The target is pentatricopeptide repeat-containing protein ELI1, chloroplastic-like, from Vitis vinifera (possibly one domain of it), and the binder is a nanobody; each chain is numbered sequentially from its first residue.

Target sequence: MYAKCGKIDDACLVFVKTSEKDVALWNAMILGLAYHGDGSDSLAVFSQMERTGVQPNDVTFIGVLSACNHSGLVEEGRVQFSSMADKHGLSPKLEHCACMLDLLGRVGHLKEAYELVQNMEGGRTLLELGDR

Starting nanobody sequence: QVKLEESGGGLVQAGGSLRLSCAASGRTSDLFLAGWFRQTPGKERELVAAIILVIGRTHYADSVKGRFTISRDNAKSTVYLQMNSLKPEDTAVYYCAAGEGVGNWDYWGPGTQVTVSS

This is the structural model for those sequences.
């Protein structure tokens, strides 16, 4: 829950103590940067999260996809959405799909947005395997 | 491993300026945070200034806002603290610190004394 940080305040994220690689701290920064409109900064922080070996979770990807959405990064959004399952073993949830639909709709990729909706409703395993 | 080495401390009169440098050596490409802490005898170390190295965002303690500036030179793996309008209460041992993750301060320099006389 990040409602208390109405503005990104790096102090909230810098003062938290130590020794644990806490996914919640990484998520807070990624989400805060994404909603502040700093999508490229948010993705840079996510990239470093991955390099340090901290496992992303569902909340991480809300932030990552929101950063792509707010920045109009369609290809990055596609790559990251696929990586949820392919790299991290995470099933996209409604929030992730909503971010992708909004991104695809804003850039006019309506056929791809339609296909995304069909995958959500149909649960087709063949479409999941088609990413090879 | 990362090793940190401070320089630039010393004695200065109130109202004066000092610039601290922190040179990092070793595996510096994995660093996420760098910053400066200070400690007076009998008290815990307190954060003075911090910078997120990959994006350049900074944070300052309220007591030093407007007087101190943290900056980085990623090519030299060096972080600086420019301290202006120094006050006697700024007298402390200043430590450079760095870490590889959010909220992590994994590496510490040996510290440099800053003394501000009235």
């Amino acid at each position: 829950m990040y409602a208390k940080c109405g503005k990104i305040d790096d102090a909230c994220l810098v003062f938290v103590k130590t020794s644990e690689k806490d996914v919640a701290l990484w998520n807070a920064m990624i989400l805060g940067l994404a909603y502040h409109g700093d999508g490229s900064d948010s993705l840079a922080v996510f990239s470093q999260m991955e390099r340090t070996g901290v496992q992303p979770n569902d909340v991480t990807f809300i932030g990552v996809l929101s950063a792509c959405n707010h920045s109009g990064l369609v290809e990055e959004g596609r790559v990251q959405f696929s990586s949820m399952a392919d790299k991290h073993g995470l099933s996209p949830k409604l929030e992730h799909c909503a971010c992708m639909l909004d991104l695809l709709g804003r850039v006019g990729h309506l056929k791809e947005a339609y296909e995304l909706v069909q995958n959500m409703e149909g649960g087709r395993t063949l479409l999941e395997l088609g990413d090879r | 491993q990362v090793k940190l080495e401070e320089s630039g401390g010393g004695l200065v009169q109130a109202g004066g300026s000092l610039r601290l440098s922190c040179a990092a050596s070793g595996r510096t490409s994995d660093l996420f945070l760098a910053g400066w802490f200070r400690q007076t005898p009998g008290k815990e170390r307190e954060l003075v200034a911090a910078i997120i190295l990959v994006i350049g965002r900074t944070h300052y303690a309220d007591s030093v806002k407007g007087r101190f500036t943290i900056s980085r030179d990623n090519a030299k793996s060096t972080v600086y603290l420019q301290m202006n309008s120094l006050k006697p209460e700024d007298t402390a041992v200043y430590y450079c610190a760095a870490g590889e993750g959010v909220g992590n301060w994994d590496y510490w320099g040996p510290g440099t004394q800053v003394t501000v006389s009235s």

Every structure and every effect on binding described here was computed from models, not measured, and should be read as a prediction.

Trial 1 was V102Q, in the nanobody's third binding loop (CDR3). The edit likely made a much tighter binder than the starting design, so it was carried forward as the incumbent. Val102 had packed against target Leu25 and Trp26; Gln102 packed against target Thr52 instead. The polar side chain probably suits that polar neighbor better, but the whole pose shifted too. The binder's Phe32 gained target Phe15, Ile52 exchanged Met29 for Cys12, Arg57 let go of Leu33, and the backbone of Glu100 gained a hydrogen bond to Gln48. The improvement can't be assigned to one contact.

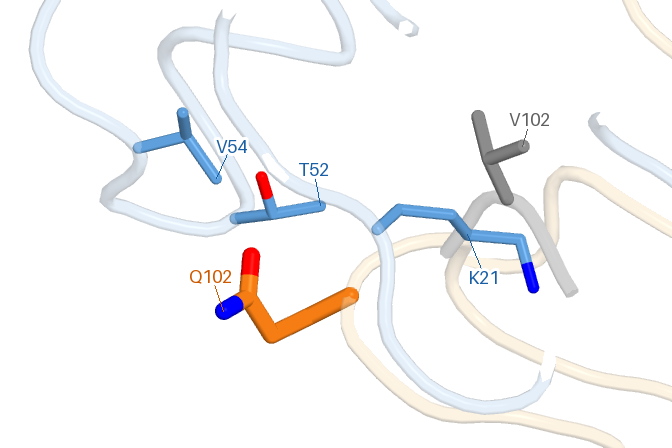
V102Q, with the old side chain in gray, the new one in orange and target residues Lys21, Thr52 and Val54 in blue; the old binder is laid onto the new pose. The close-ups each come from a single predicted structure, whose polar contacts are dashed; some don't hold up in repeat predictions, and the text doesn't count them.

Trial 2 paired F32G in CDR1 with G103F in CDR3. Predicted call: the pair strongly reduced binding, and the incumbent stayed. Phe32 had packed against target Phe15, Trp26, Met29, Val45 and Gln48, while Gly103 only grazed Ser19. The model settled on no reliable placement for the variant, so there were no new contacts to compare. Glycine has no side chain with which to replace the ring's packing, a likely part of the loss, though the share due to G103F is unknown.

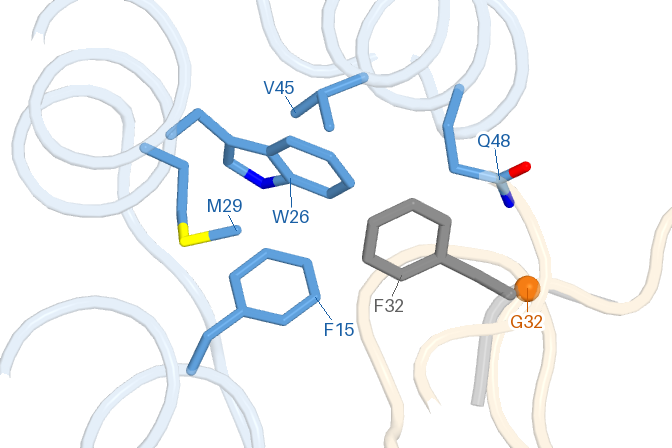
F32G, shown with target residues Phe15, Trp26, Met29, Val45 and Gln48.

Trial 3 was N104W, in CDR3. Following this edit, predicted binding to the target was greatly reduced, and the incumbent was kept. Asn104 had made only light contact with target Val16, Thr18, Ser19 and Lys21, and with Trp104 the model gave no dependable pose. The much larger side chain may have needed more room than this version of the interface offered, but the contacts alone don't settle it.

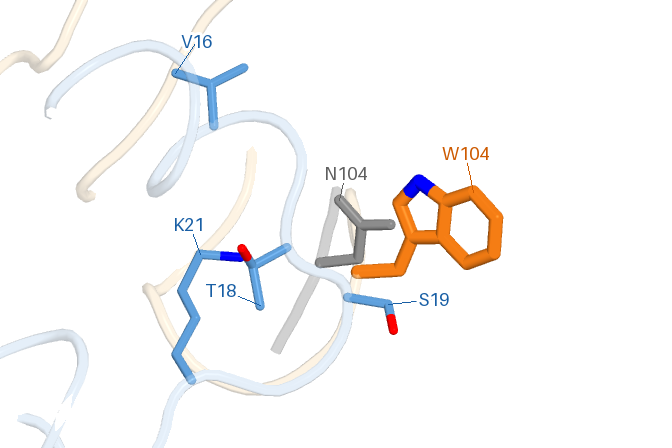
N104W, shown with target residues Val16, Thr18, Ser19 and Lys21.

Trial 4 combined R57V in CDR2 with N104D in CDR3. Modelled binding under the pair was severely impaired, so neither edit was kept. Arg57 had packed against target Ile8 and Cys12 and formed salt bridges with Asp9 and Asp38; Asn104 had made only light contacts. No trustworthy pose emerged for the variant. Valine carries no charge and can't form those salt bridges, which may explain much of the drop, but the trial did not separate the two edits.

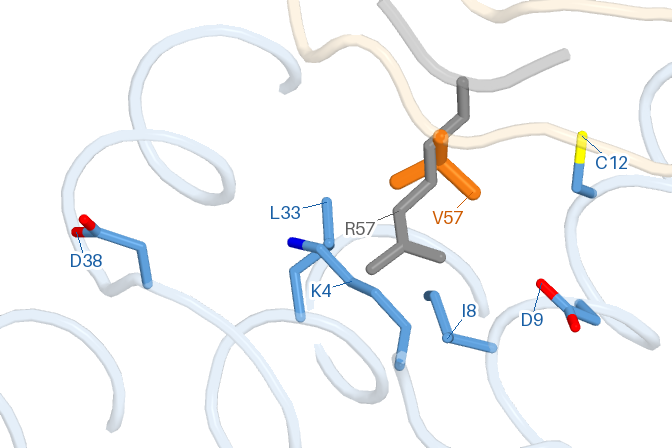
R57V, shown with target residues Lys4, Ile8, Asp9, Cys12, Leu33 and Asp38.

Trial 5 joined L33A in CDR1 to V54R in CDR2. The pair likely made a far looser binder than the incumbent, which remained in place. Leu33 had packed against target Phe15, and Val54 against target Ala44. The variant's position on the target could not be pinned down. Alanine offers less nonpolar surface than leucine, and arginine puts a charge beside a nonpolar neighbor, so either edit could have contributed.

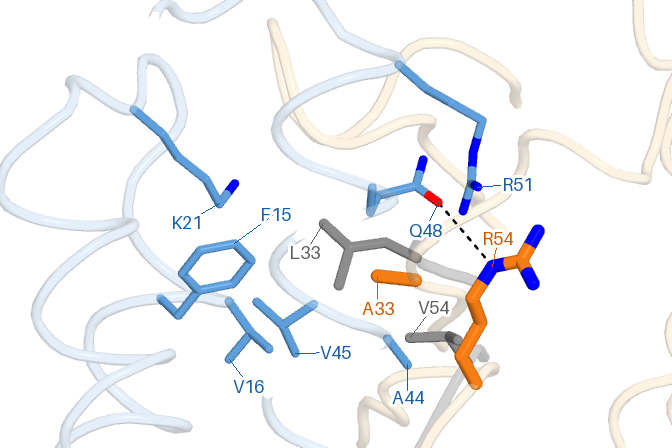
L33A and V54R, shown with target residues Phe15, Val16, Lys21, Ala44, Val45, Gln48 and Arg51.

Trial 6 was Q102A, in CDR3. Predicted call: the edit reduced binding, and the incumbent stood. Gln102 had packed against target Thr52. Ala102 kept only faint contact with Thr52 and with Ser19, Glu20 and Lys21. The shorter side chain probably reached too little of the target to make up for the lost packing.

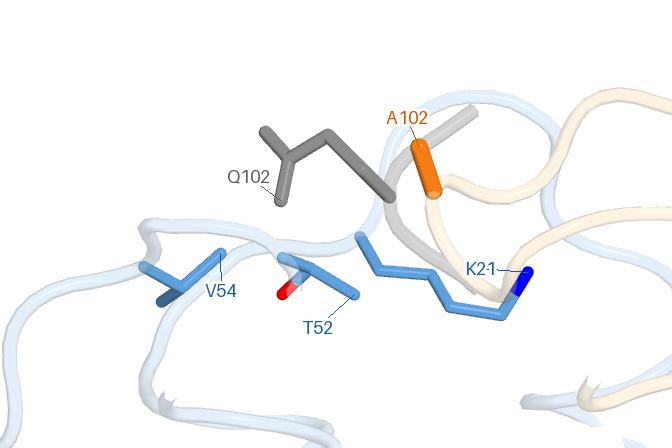
Q102A, shown with target residues Lys21, Thr52 and Val54.

Trial 7 put Q102I beside G103Y, both in CDR3. Following the pair, predicted binding was greatly reduced, and the incumbent was unchanged. Gln102 had packed against target Thr52 and Gly103 had lightly touched Ser19; the variant yielded no pose worth reading contacts from. Isoleucine lacks glutamine's polar group, which may have suited this polar stretch poorly. The new tyrosine is an equally possible culprit.

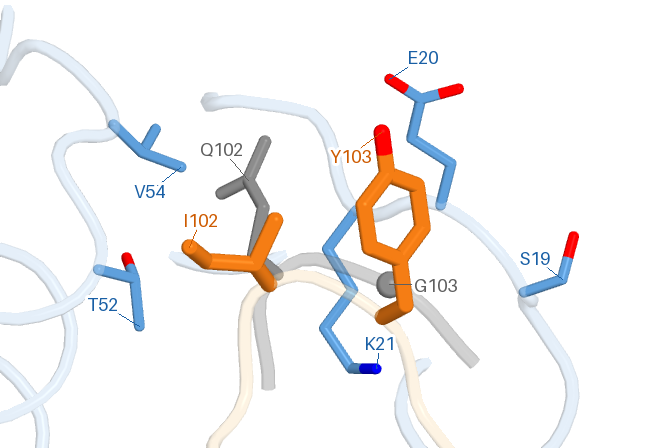
Q102I and G103Y, shown with target residues Ser19, Glu20, Lys21, Thr52 and Val54.

Trial 8 was G101Y, in CDR3. Modelled binding under this edit was severely impaired, and the incumbent carried on. Gly101 had lain lightly against target Phe15, Lys21, Trp26 and Thr52, and the variant had no well-defined placement. With four target residues already close to a glycine, a large ring probably had too little space. Because the edit was made alone, the predicted loss belongs to it.

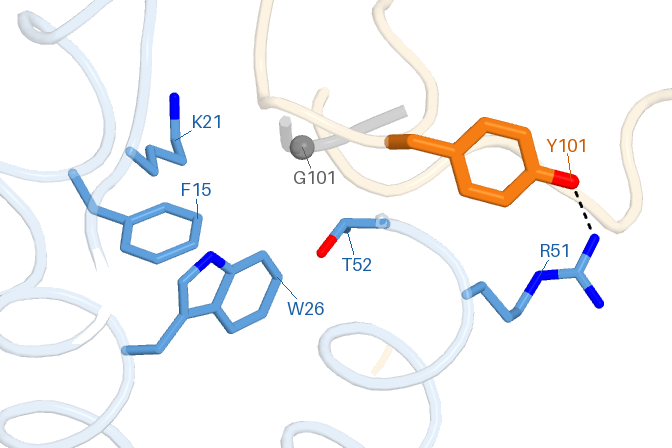
G101Y, shown with target residues Phe15, Lys21, Trp26, Arg51 and Thr52.

Trial 9 was F32Y, in CDR1. It likely made a looser binder than the incumbent, which was retained. Phe32 had packed against target Phe15, Trp26, Met29, Val45 and Gln48. Tyr32 kept Phe15 and Gln48, gave up Trp26, Met29 and Val45, and picked up Lys21 and Thr52. The binder's Ile52 gained Phe15, but Glu100 lost its backbone hydrogen bond to Gln48. Tyrosine's added hydroxyl is polar, so it was probably less at home among the nonpolar residues.

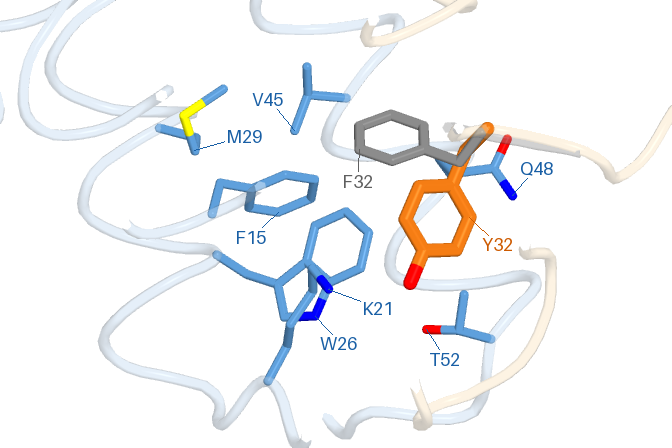
F32Y, shown with target residues Phe15, Lys21, Trp26, Met29, Val45, Gln48 and Thr52.

Trial 10 paired S29Y in CDR1 with R57I in CDR2. Predicted call: the pair reduced binding, and the incumbent stayed. Ser29 had lightly touched target Arg51, whereas Tyr29 held no lasting contact. Ile57 kept Arg57's packing against Ile8 and Cys12 but lost the salt bridges with Asp9 and Asp38. That missing charge is a reasonable explanation, though S29Y was not tested apart from it.

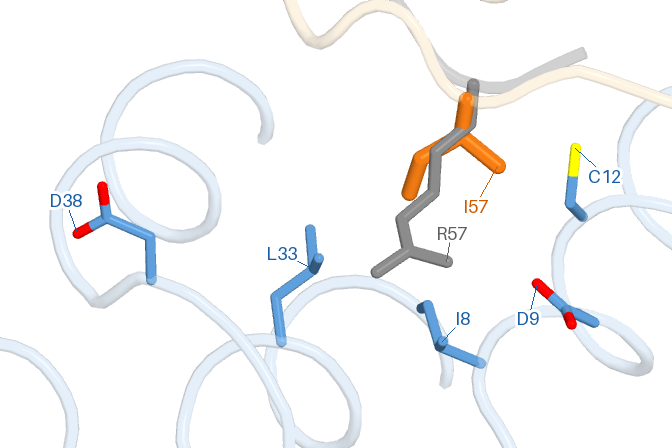
R57I, shown with target residues Ile8, Asp9, Cys12, Leu33 and Asp38.

Trial 11 was S29F, in CDR1. Following this edit, predicted binding was about the same, so it was not carried forward. Ser29 had only brushed target Arg51; Phe29 packed against it, and the binder's Gln102 gained packing against Val54. The contacts don't explain why these additions brought no clear benefit.

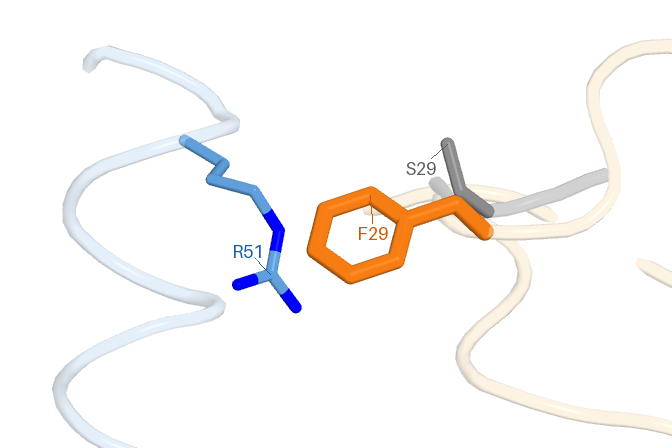
S29F, shown with target residue Arg51.

Trial 12 combined V54P in CDR2 with W105Y in CDR3. Modelled binding under the pair was improved, and both edits passed into a new incumbent. Val54 had packed against target Ala44, which Pro54 touched only lightly. Trp105 had made slight contact with target Val16; the side chain of Tyr105 formed a hydrogen bond to Val16's backbone. Elsewhere, the binder's Leu33 gained packing against Val16 and Arg57 against Leu33. Tyrosine's hydroxyl makes the new hydrogen bond a plausible source of the gain, but the edits were not separated.

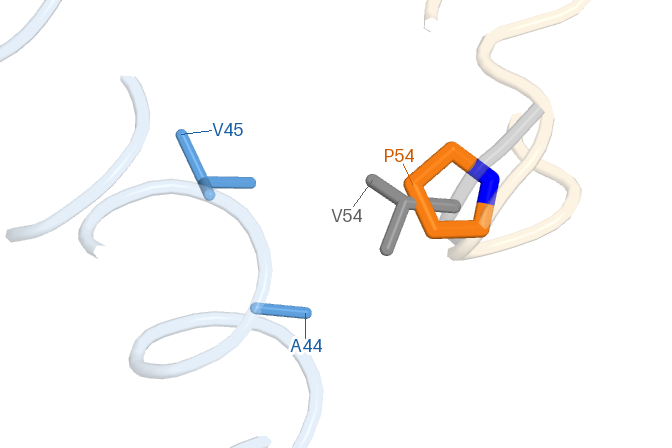
V54P, shown with target residues Ala44 and Val45.

Trial 13 put L33A in CDR1 together with H59Y in CDR2. The pair likely made a looser binder than the incumbent, which was kept. Leu33 had packed against target Val16, and Ala33 held no steady contact. His59 had packed against target Leu13 and Val16, and Tyr59 did the same. The shortened side chain at 33 is therefore the likelier cause, though not a proven one.

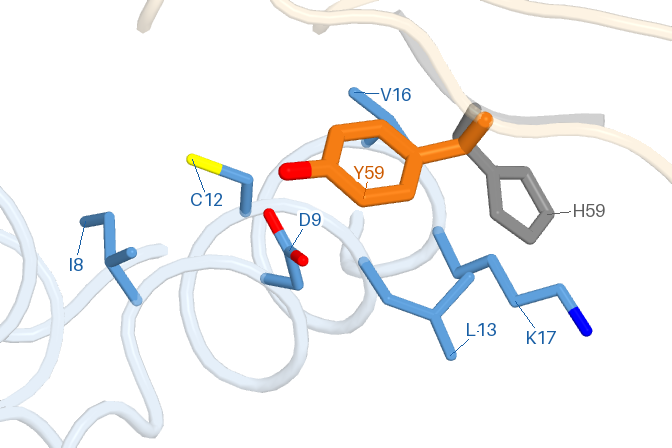
H59Y, shown with target residues Ile8, Asp9, Cys12, Leu13, Val16 and Lys17.

Trial 14 joined H59V in CDR2 to N104W in CDR3. Predicted call: the pair enhanced binding, and both edits were carried into a new incumbent. His59 had packed against target Leu13 and Val16; Val59 kept both and added Cys12. Asn104's side chain had hydrogen-bonded to Thr18's backbone and to Lys21, and had packed against Ser19. Trp104 packed against Lys17, Thr18 and Ser19, with a backbone-to-backbone hydrogen bond to Ser19. The backbones of Gln102 and Gly103 also gained hydrogen bonds to Lys21, and Gln102 packed against it. Nonpolar valine plausibly suits its nonpolar neighbors, but the trial can't divide the gain. N104W had done badly alone in an earlier incumbent, so its effect seems to depend on its surroundings.

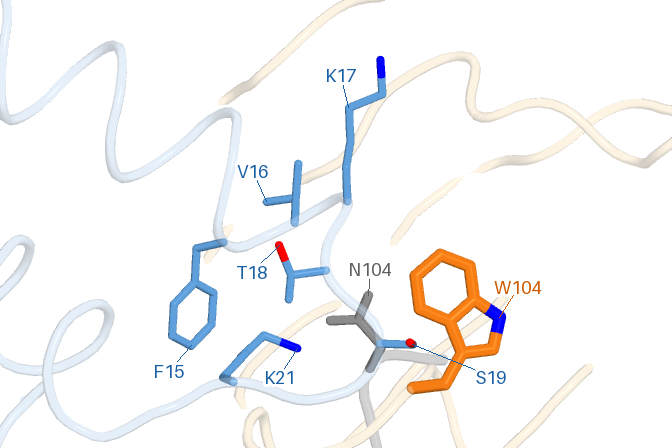
N104W, shown with target residues Phe15, Val16, Lys17, Thr18, Ser19 and Lys21.

Trial 15 paired I52R in CDR2 with G101V in CDR3. Following these edits, predicted binding was greatly reduced, and the incumbent held. Ile52 had packed against target Cys12, and Gly101's backbone had hydrogen-bonded to Lys21. The model could not place the variant dependably. A charged arginine was probably a poor replacement for isoleucine's nonpolar packing, but G101V may have done equal harm.

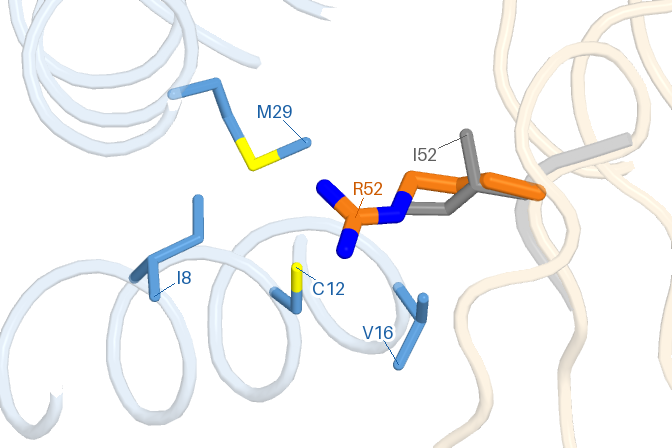
I52R, laid onto the earlier design's pose, with target residues Ile8, Cys12, Val16 and Met29.

Trial 16 was Q102A, now in the newer background. Modelled binding under this edit was essentially preserved, so the incumbent was left as it was. Gln102 had shared a backbone-to-backbone hydrogen bond with target Lys21, while its side chain hydrogen-bonded to Lys21's backbone and to Trp26 and packed against Lys21, Thr52 and Val54. Ala102 kept the backbone pairing and the Thr52 packing. Ile52 gained Met29, but Gly101 lost its backbone hydrogen bond to Lys21. The surviving contacts may have been enough to offset the shorter side chain here.

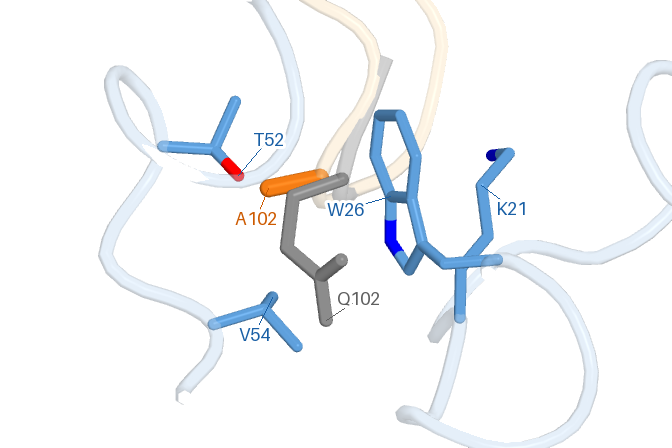
Q102A, shown with target residues Lys21, Trp26, Thr52 and Val54.

The overall best was the design from trial 14, predicted to bind far better than the start and carrying V102Q, V54P, W105Y, H59V and N104W.

Final nanobody sequence: QVKLEESGGGLVQAGGSLRLSCAASGRTSDLFLAGWFRQTPGKERELVAAIILPIGRTVYADSVKGRFTISRDNAKSTVYLQMNSLKPEDTAVYYCAAGEGQGWYDYWGPGTQVTVSS

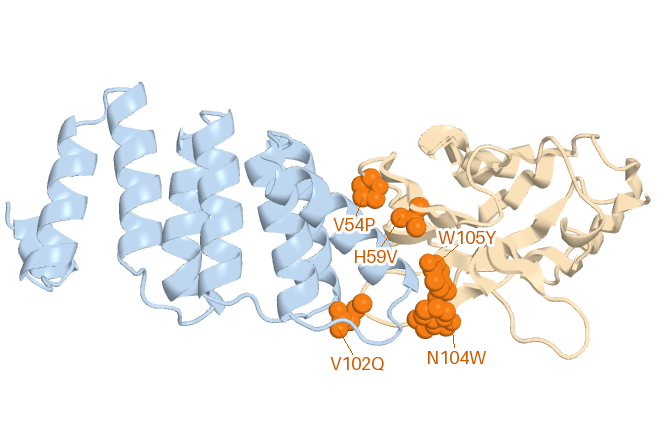
The whole final complex, with the target in pale blue, the binder in pale orange and the side chains that differ from the start as orange spheres.

Overall, the predictions favor a binder that sets nonpolar side chains against this target's nonpolar helix residues and places charge only where it is answered. Position 32 wants phenylalanine: tyrosine was predicted to be worse, and glycine failed alongside another edit. Leucine at 33 and isoleucine at 52 look worth keeping, although their replacements were tested only in pairs. Position 57 favors arginine, which can both pack and pair with target Asp9; both uncharged replacements came with predicted losses, again in pairs. Valine at 59 fits beside Cys12, Leu13 and Val16.

In CDR3, glycine looks safest at 101, and probably at 103, where bulky replacements came only with large predicted losses. Glutamine at 102 was a strong early gain, yet alanine nearly matched it once the surrounding contacts had improved. Tryptophan at 104 and tyrosine at 105 belong to the best design, but each arrived with a partner, and tryptophan failed in an earlier background. Position 29 seems to matter less, since phenylalanine there changed little. The things to avoid are large side chains in the tight glycine positions, lost charge at 57, and polar or shortened side chains where the binder meets nonpolar residues.